Q: The target is a bacteriocin-protection protein, or possibly one domain of it, with this sequence: MEIGKTIWFKSRKDFRKWLQKNNNRKEYLWLGFYKRHIKKTGILYPEAVEEALCFGWIDGILKRIDDQKHVIRFSPRRPKSVWSPHNINRVKKLIKQKKMRKASRQIIPQPILKKLEK

The starting design is an 81-residue minibinder: DEEEELEKVKRRVLKFLKRKGESLSTLLDLIEEASEENVENSAEVFVKKLEKKFGGNELIARLEKKALEYDPFSFYFILQQ

Computed backbone of the complex, before any changes:
Amino acid sequence: MEIGKTIWFKSRKDFRKWLQKNNNRKEYLWLGFYKRHIKKTGILYPEAVEEALCFGWIDGILKRIDDQKHVIRFSPRRPKSVWSPHNINRVKKLIKQKKMRKASRQIIPQPILKKLEK
Amino acid sequence: DEEEELEKVKRRVLKFLKRKGESLSTLLDLIEEASEENVENSAEVFVKKLEKKFGGNELIARLEKKALEYDPFSFYFILQQ
């Protein structure tokens, strides 16, 4: 898969704004990330995953750009996508913080909803 | 606790990679390959690639368990710290 439109967000707030505008208009976005040993400011991967989950989006394909940078494709979560325990825990946290959007909670499969209660 | 266990696995994995002449870049290559091969279940693909490259042993089994628990790139991000 070829790398498409790519954005290096300066903060999680900027990515959230993009998601607010585009989560139901765009099919995907490639997010740029610097490796942690590279001393540059910008959105961190855990922050991006949390914001994406709030809008029913998830990370997918990873591609290395060079020794300092990689990109990860974010898109709406598909019904068949696998829910990792870590992402379930992220969603638990986001629900408690009242950051999860109602529409995103409504699309969570019943087996996953049951795990969120535990 | 979980943070202490994760840190122990991190140190052992980094030491293991160094002994094999490898680095975290090797893990990132495997994660990239796995995500392209099966984006919806890249964690299981990544685990298979780890076993193929390094064989089975207790440390590799621990790495695999964490990669399935945290998903591969989340775990790679933790290892970078």

Where do they meet?

A: The binder's second helix lies along a target strand carrying I61, L62, K63 and R64, and the next loop reaches target R78 and V82. Its fourth helix meets target H86, and its fifth faces target R36, Y45, P46, H70, I72 and R90. All structures and all gains, losses and ties here are computed, not measured. Each candidate is compared with the reference, the best design so far.

Q: What does F73N, in the fifth helix, do?

A: It is predicted to be beneficial and becomes the reference. The phenylalanine rests against target Y45, L62, H70 and I72. Asparagine keeps Y45 and L62 and hydrogen-bonds to target D59 and the G60 backbone. This spot probably rewards a side chain that can satisfy polar groups beside the hydrophobic surface.

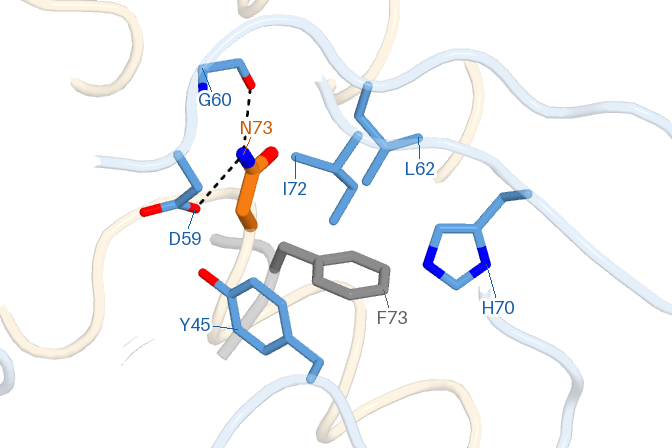
F73N with target Y45, D59, G60, L62, H70 and I72; close-ups show the old side chain gray, the new one orange and target residues blue. Each close-up shows one of several predicted models, with close polar atoms joined by dashes; the discussion ignores those that don't recur across predictions.

Q: And Y76M, a turn further along?

A: That is computed to be strongly unfavorable, and the reference stands. The tyrosine lies against target L62 and H70, whereas with methionine the binder cannot be placed reliably. A flexible chain may be a poor substitute for a flat ring here.

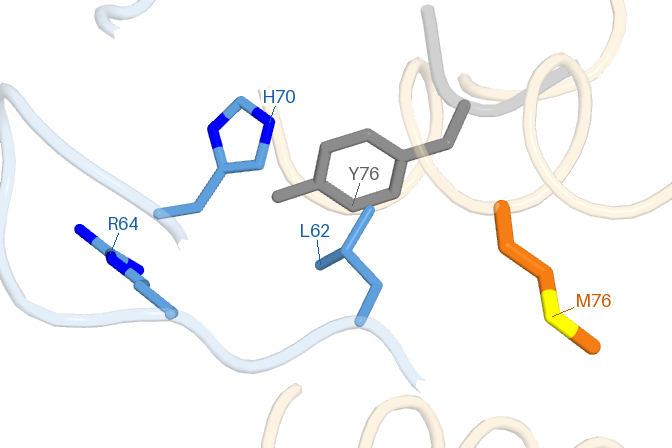
Y76M with target L62, R64 and H70.

Q: What about E40D, in the loop after the second helix?

A: The replacement is predicted to be beneficial and is carried forward. Both residues touch target K80 and S81 and form a backbone hydrogen bond with V82. Aspartate adds a salt bridge to target R78 that the reference lacks, so the shorter chain seems to position the charge better.

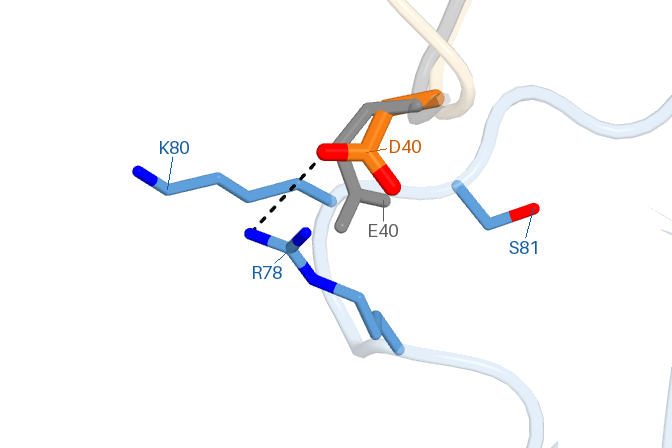
E40D with target R78, K80 and S81.

Q: How does E32P, in the second helix, fare?

A: It is predicted to be strongly deleterious and is dropped. The glutamate lies along target L62, K63 and R64 and hydrogen-bonds to the R64 backbone. Proline keeps none of this, the binder shifts, and binder S35 loses its hold on the same strand. Lacking a backbone NH, proline probably also distorts the helix.

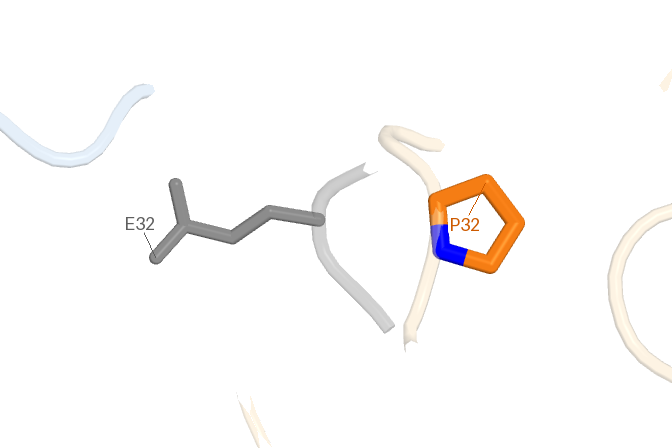
E32P, with the old binder laid onto the new pose.

Q: What comes of V39L/N73H/S74Y/Y76N?

A: The set is computed to be highly unfavorable, leaving the reference in place. No dependable complex emerges. The replaced residues supply binder V39's contact with target G60 and I61, N73's bonds to target D59 and G60, S74's bond to target R90, and Y76's contacts with target L62, R64 and H70. No single replacement can be blamed.

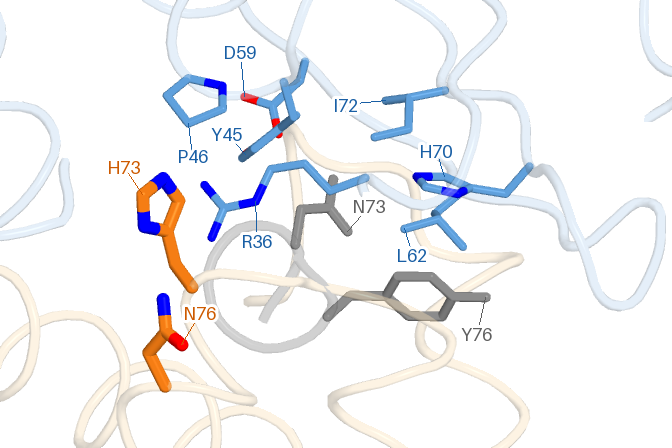
N73H and Y76N, laid onto the earlier design's pose, with target R36, Y45, P46, D59, L62, H70 and I72.

Q: And A67V/E69Y, in the fourth helix?

A: This pair is predicted to be beneficial and gives the new reference. Tyrosine keeps the glutamate's backbone hydrogen bond with target H86, lays its ring against P85 and H86, and hydrogen-bonds to N89. Binder position 67 makes no lasting target contact either way. The tyrosine is the likelier cause, though it is not tested alone.

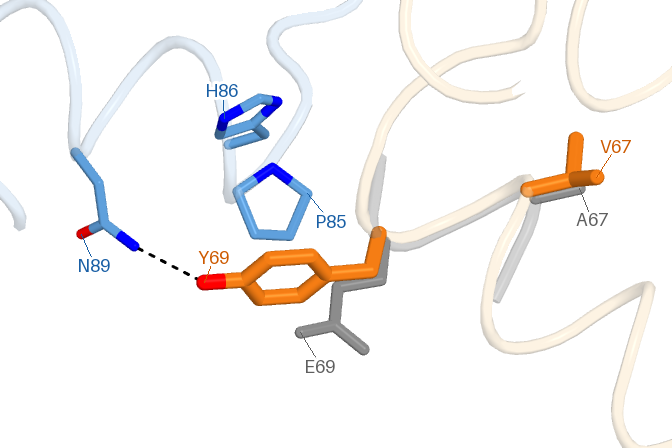
E69Y and A67V with target P85, H86 and N89.

Q: What happens with L30A, in the second helix?

A: It is computed to be strongly unfavorable and is discarded. Neither side chain engages the target, yet the binder shifts and its L28 leaves target L62 and H70. Direct contacts do not explain this; the leucine may support the binder's own fold.

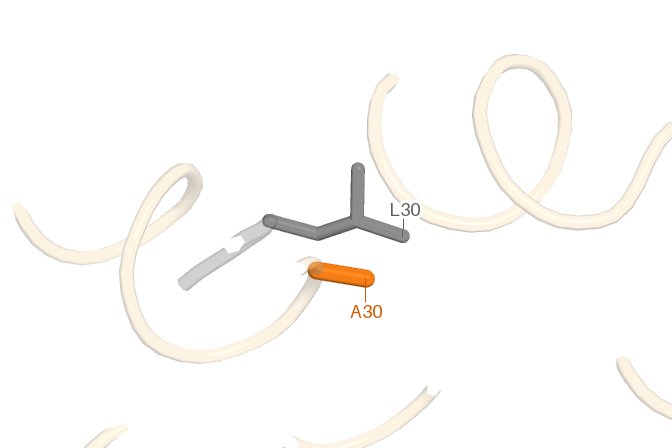
The binder's L30A replacement.

Q: What about D71L, in the loop before the fifth helix?

A: That is predicted to be deleterious, so aspartate stays. It sits near the similarly charged target D59 but hydrogen-bonds to target S84. Leucine removes the charge and merely touches S84. The polar bond apparently matters more than relieving the repulsion.

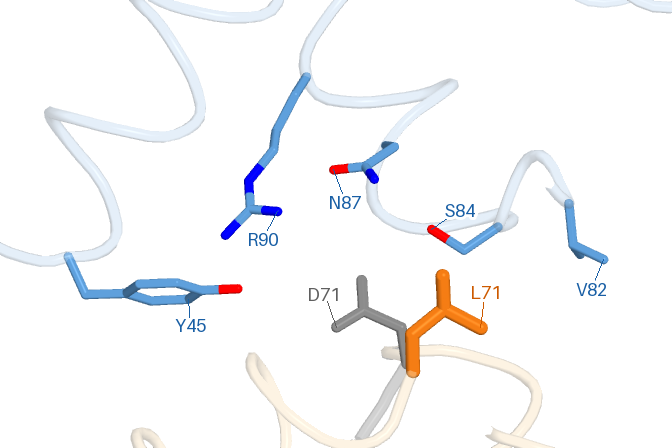
D71L with target Y45, V82, S84, N87 and R90.

Q: And Y76F?

A: It is predicted to be neutral, and the reference is unchanged. Phenylalanine loses the hydrogen bond to target H70 but still rests against it. Together with the methionine result, this suggests that the ring matters more than the hydroxyl.

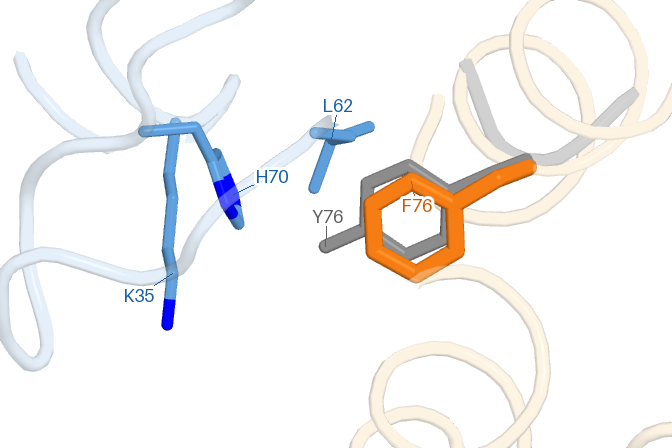
Y76F with target K35, L62 and H70.

Q: What does its neighbor F77Y do?

A: The effect is computed to be neutral, so it is not adopted. Phenylalanine touches target F33, Y45 and I72, while tyrosine touches Y45 and P46. One patch of ring contact seems to stand in for another.

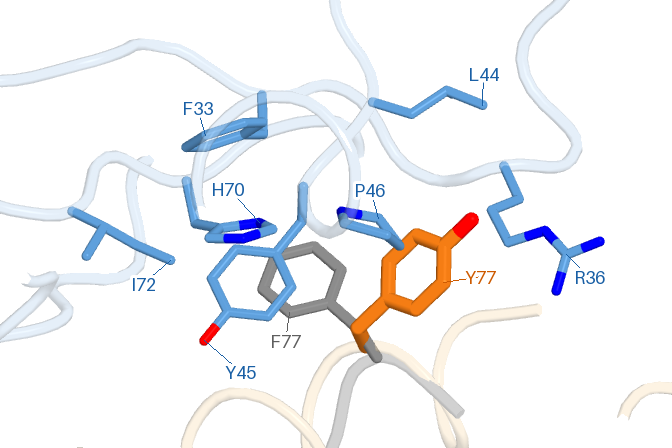
F77Y with target F33, R36, L44, Y45, P46, H70 and I72.

Q: How about R19S, in the first helix?

A: This is predicted to be neutral and is left out. Neither residue has a persistent contact with the target, consistent with a position outside the interface.

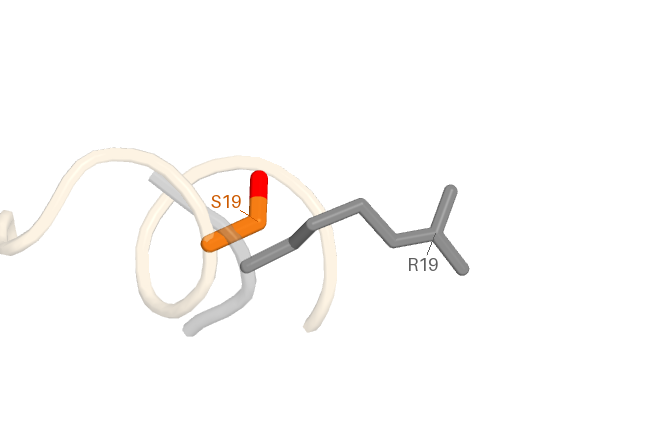
The binder's R19S replacement.

Q: And F77W?

A: Tryptophan is computed to be neutral, so phenylalanine remains. The larger ring keeps target Y45 and exchanges F33 and I72 for L44 and P46. The site appears to accept aromatic rings of different sizes, all of which reach Y45.

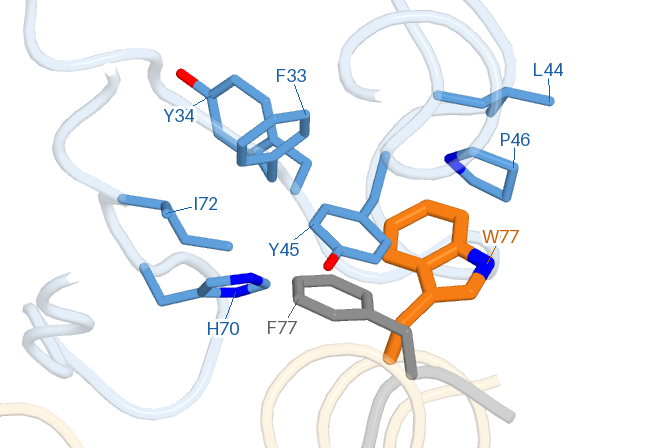
F77W with target F33, Y34, L44, Y45, P46, H70 and I72.

Q: What about Y70E, in the fourth helix?

A: It is computed to be unfavorable and is not kept. The tyrosine leans on target H86. Glutamate still touches H86 and even hydrogen-bonds to it, but binder Y76 loses its bond to target H70 and binder F77 leaves target I72. The ring may help seat the neighboring helix in a way the new bond cannot.

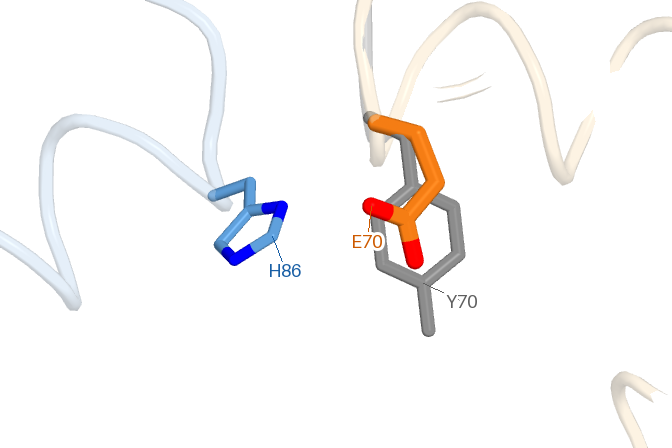
Y70E with target H86.

Q: What do Y76F/F77Y do together?

A: They are predicted to be neutral, and the reference holds. Binder position 76 loses its steady contact with target H70, and Y77 settles against target Y45 and P46. Binder E32 and S35 gain hydrogen bonds to the target strand's backbone, which may compensate.

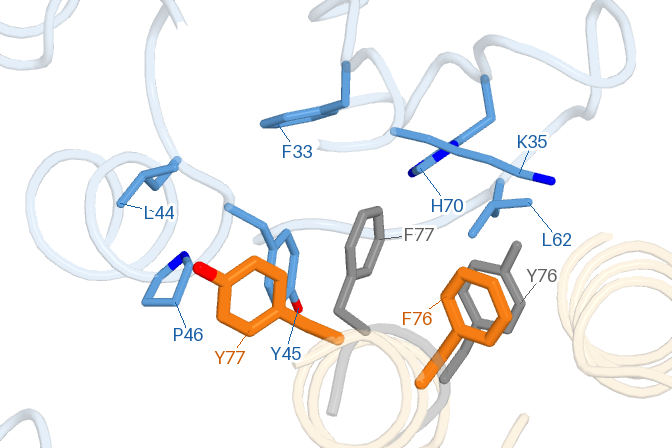
F77Y and Y76F with target F33, K35, L44, Y45, P46, L62 and H70.

Q: And L28Y/S74D, in the second and fifth helices?

A: The combination is computed to be neutral and is set aside. Leucine touches target L62, R64 and H70, but tyrosine keeps only R64. Serine hydrogen-bonds to target Y45 and R90, whereas aspartate touches Y45, bonds to H86 and forms a salt bridge with R90. A gain and a loss could be canceling, but neither is isolated.

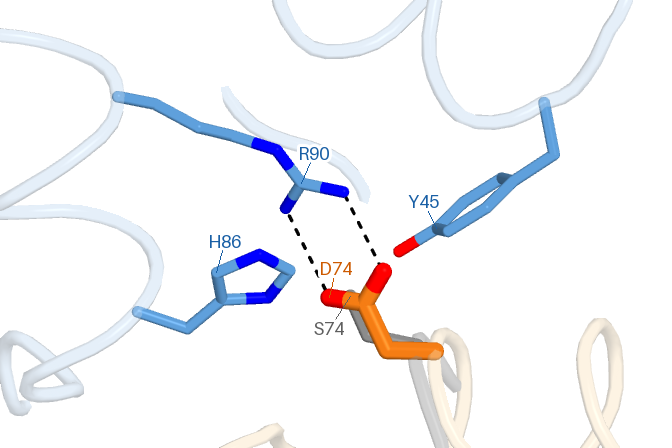
S74D with target Y45, H86 and R90.

Q: What about I78F/Q80E, near the binder's C-terminus?

A: This candidate is predicted to be neutral and is not carried forward. Binder position 78 stays clear of the target. Glutamate touches target K35 just as glutamine does, without forming a salt bridge despite the opposite charges.

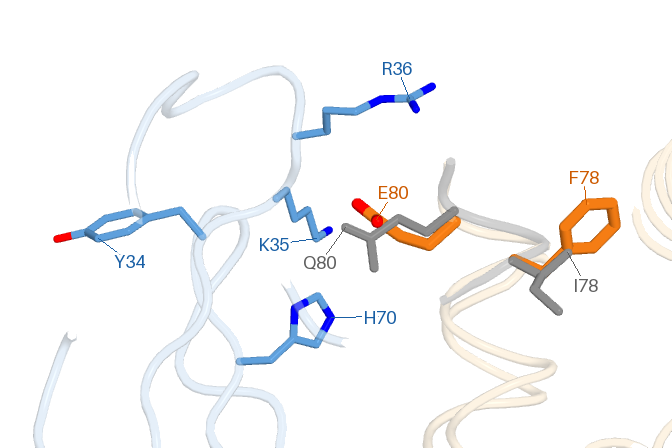
Q80E and I78F with target Y34, K35, R36 and H70.

Q: How does D29N/D40P/D71I/Q80R come out?

A: It is predicted to be deleterious, so the reference stays. Binder N29 reduces a salt bridge with target R64 to a hydrogen bond. P40 loses the bridge to target R78 and the backbone bond with V82, and I71 loses the bond to target S84. R80 bonds to the backbone of target D66, D67 and K69 but brings positive charge near K35 and R64. Any of these may contribute.

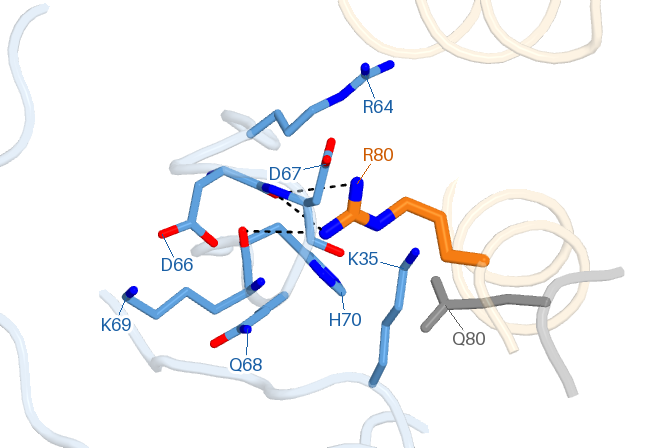
Q80R with target K35, R64, D66, D67, Q68, K69 and H70.

Q: And N41Y, in the loop after the second helix?

A: That is computed to be highly unfavorable and is dropped. Asparagine nestles against target V82, while tyrosine leaves the binder's placement uncertain. The ring may be too bulky, or the loop may need asparagine to hold its shape.

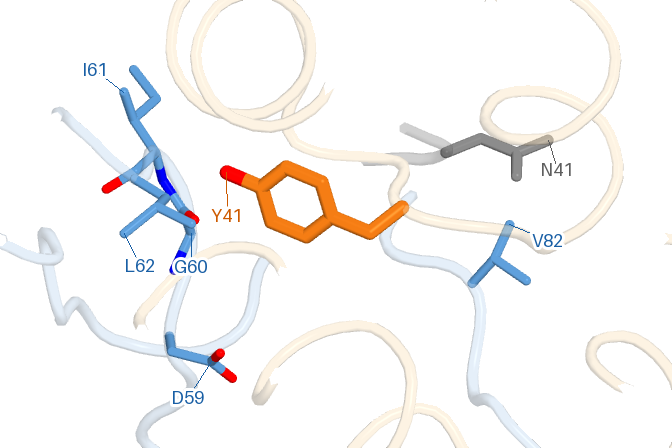
N41Y, laid onto the earlier design's pose, with target D59, G60, I61, L62 and V82.

Q: What about S23T/S25D/S35T/Y76F?

A: The set is computed to be favorable and becomes the reference. In the second helix, S25 only grazes target R64, whereas D25 forms salt bridges with target K35 and R64, despite nearby D67. T35 keeps serine's contact with target I61 and hydrogen-bonds to the L62 backbone. Binder T23, in the preceding loop, makes no regular target contact, and F76 only brushes target H70. Y76F is neutral alone, so the new salt bridges are a plausible cause, though unproven.

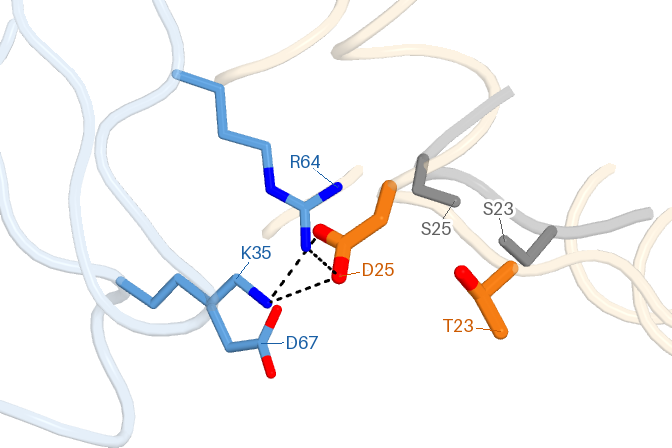
S25D and S23T with target K35, R64 and D67.

Q: Which design is best overall?

A: That last candidate, carrying S23T/S25D/S35T/E40D/A67V/E69Y/F73N/Y76F. It is computed to be far more favorable than the start, with a confidently predicted interface.

Its sequence is: DEEEELEKVKRRVLKFLKRKGETLDTLLDLIEEATEENVDNSAEVFVKKLEKKFGGNELIARLEKKVLYYDPNSFFFILQQ

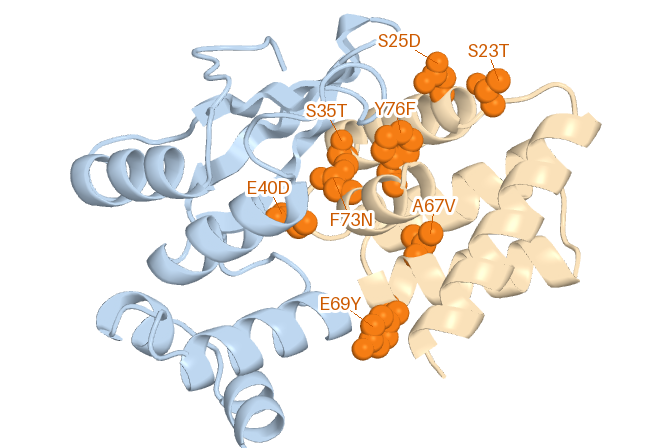
The whole final complex, with the target pale blue, the binder pale orange and side chains that differ from the start as orange spheres.

Q: What does this target want from a binder?

A: The predictions favor acidic side chains facing its basic ones: binder D25 and D29 at target R64, E36 at K63, and D40 at R78. Along the target's I61 to R64 strand, they favor an intact helix, with binder L28 and I31 covering L62, and E32 and T35 bonding to the backbone.

They also favor short polar residues at binder positions 71, 73 and 74, bonding to target S84, D59, G60, Y45 and R90. Tyrosines suit binder positions 69 and 70 beside target H86, and aromatic rings suit 76 and 77, with some freedom in which ring.

The predictions argue against proline at binder position 32, a bulky ring at 41, glutamate at 70, a hydrophobic side chain at 71 and methionine at 76. They also discourage trimming binder L30, even though it does not touch the target.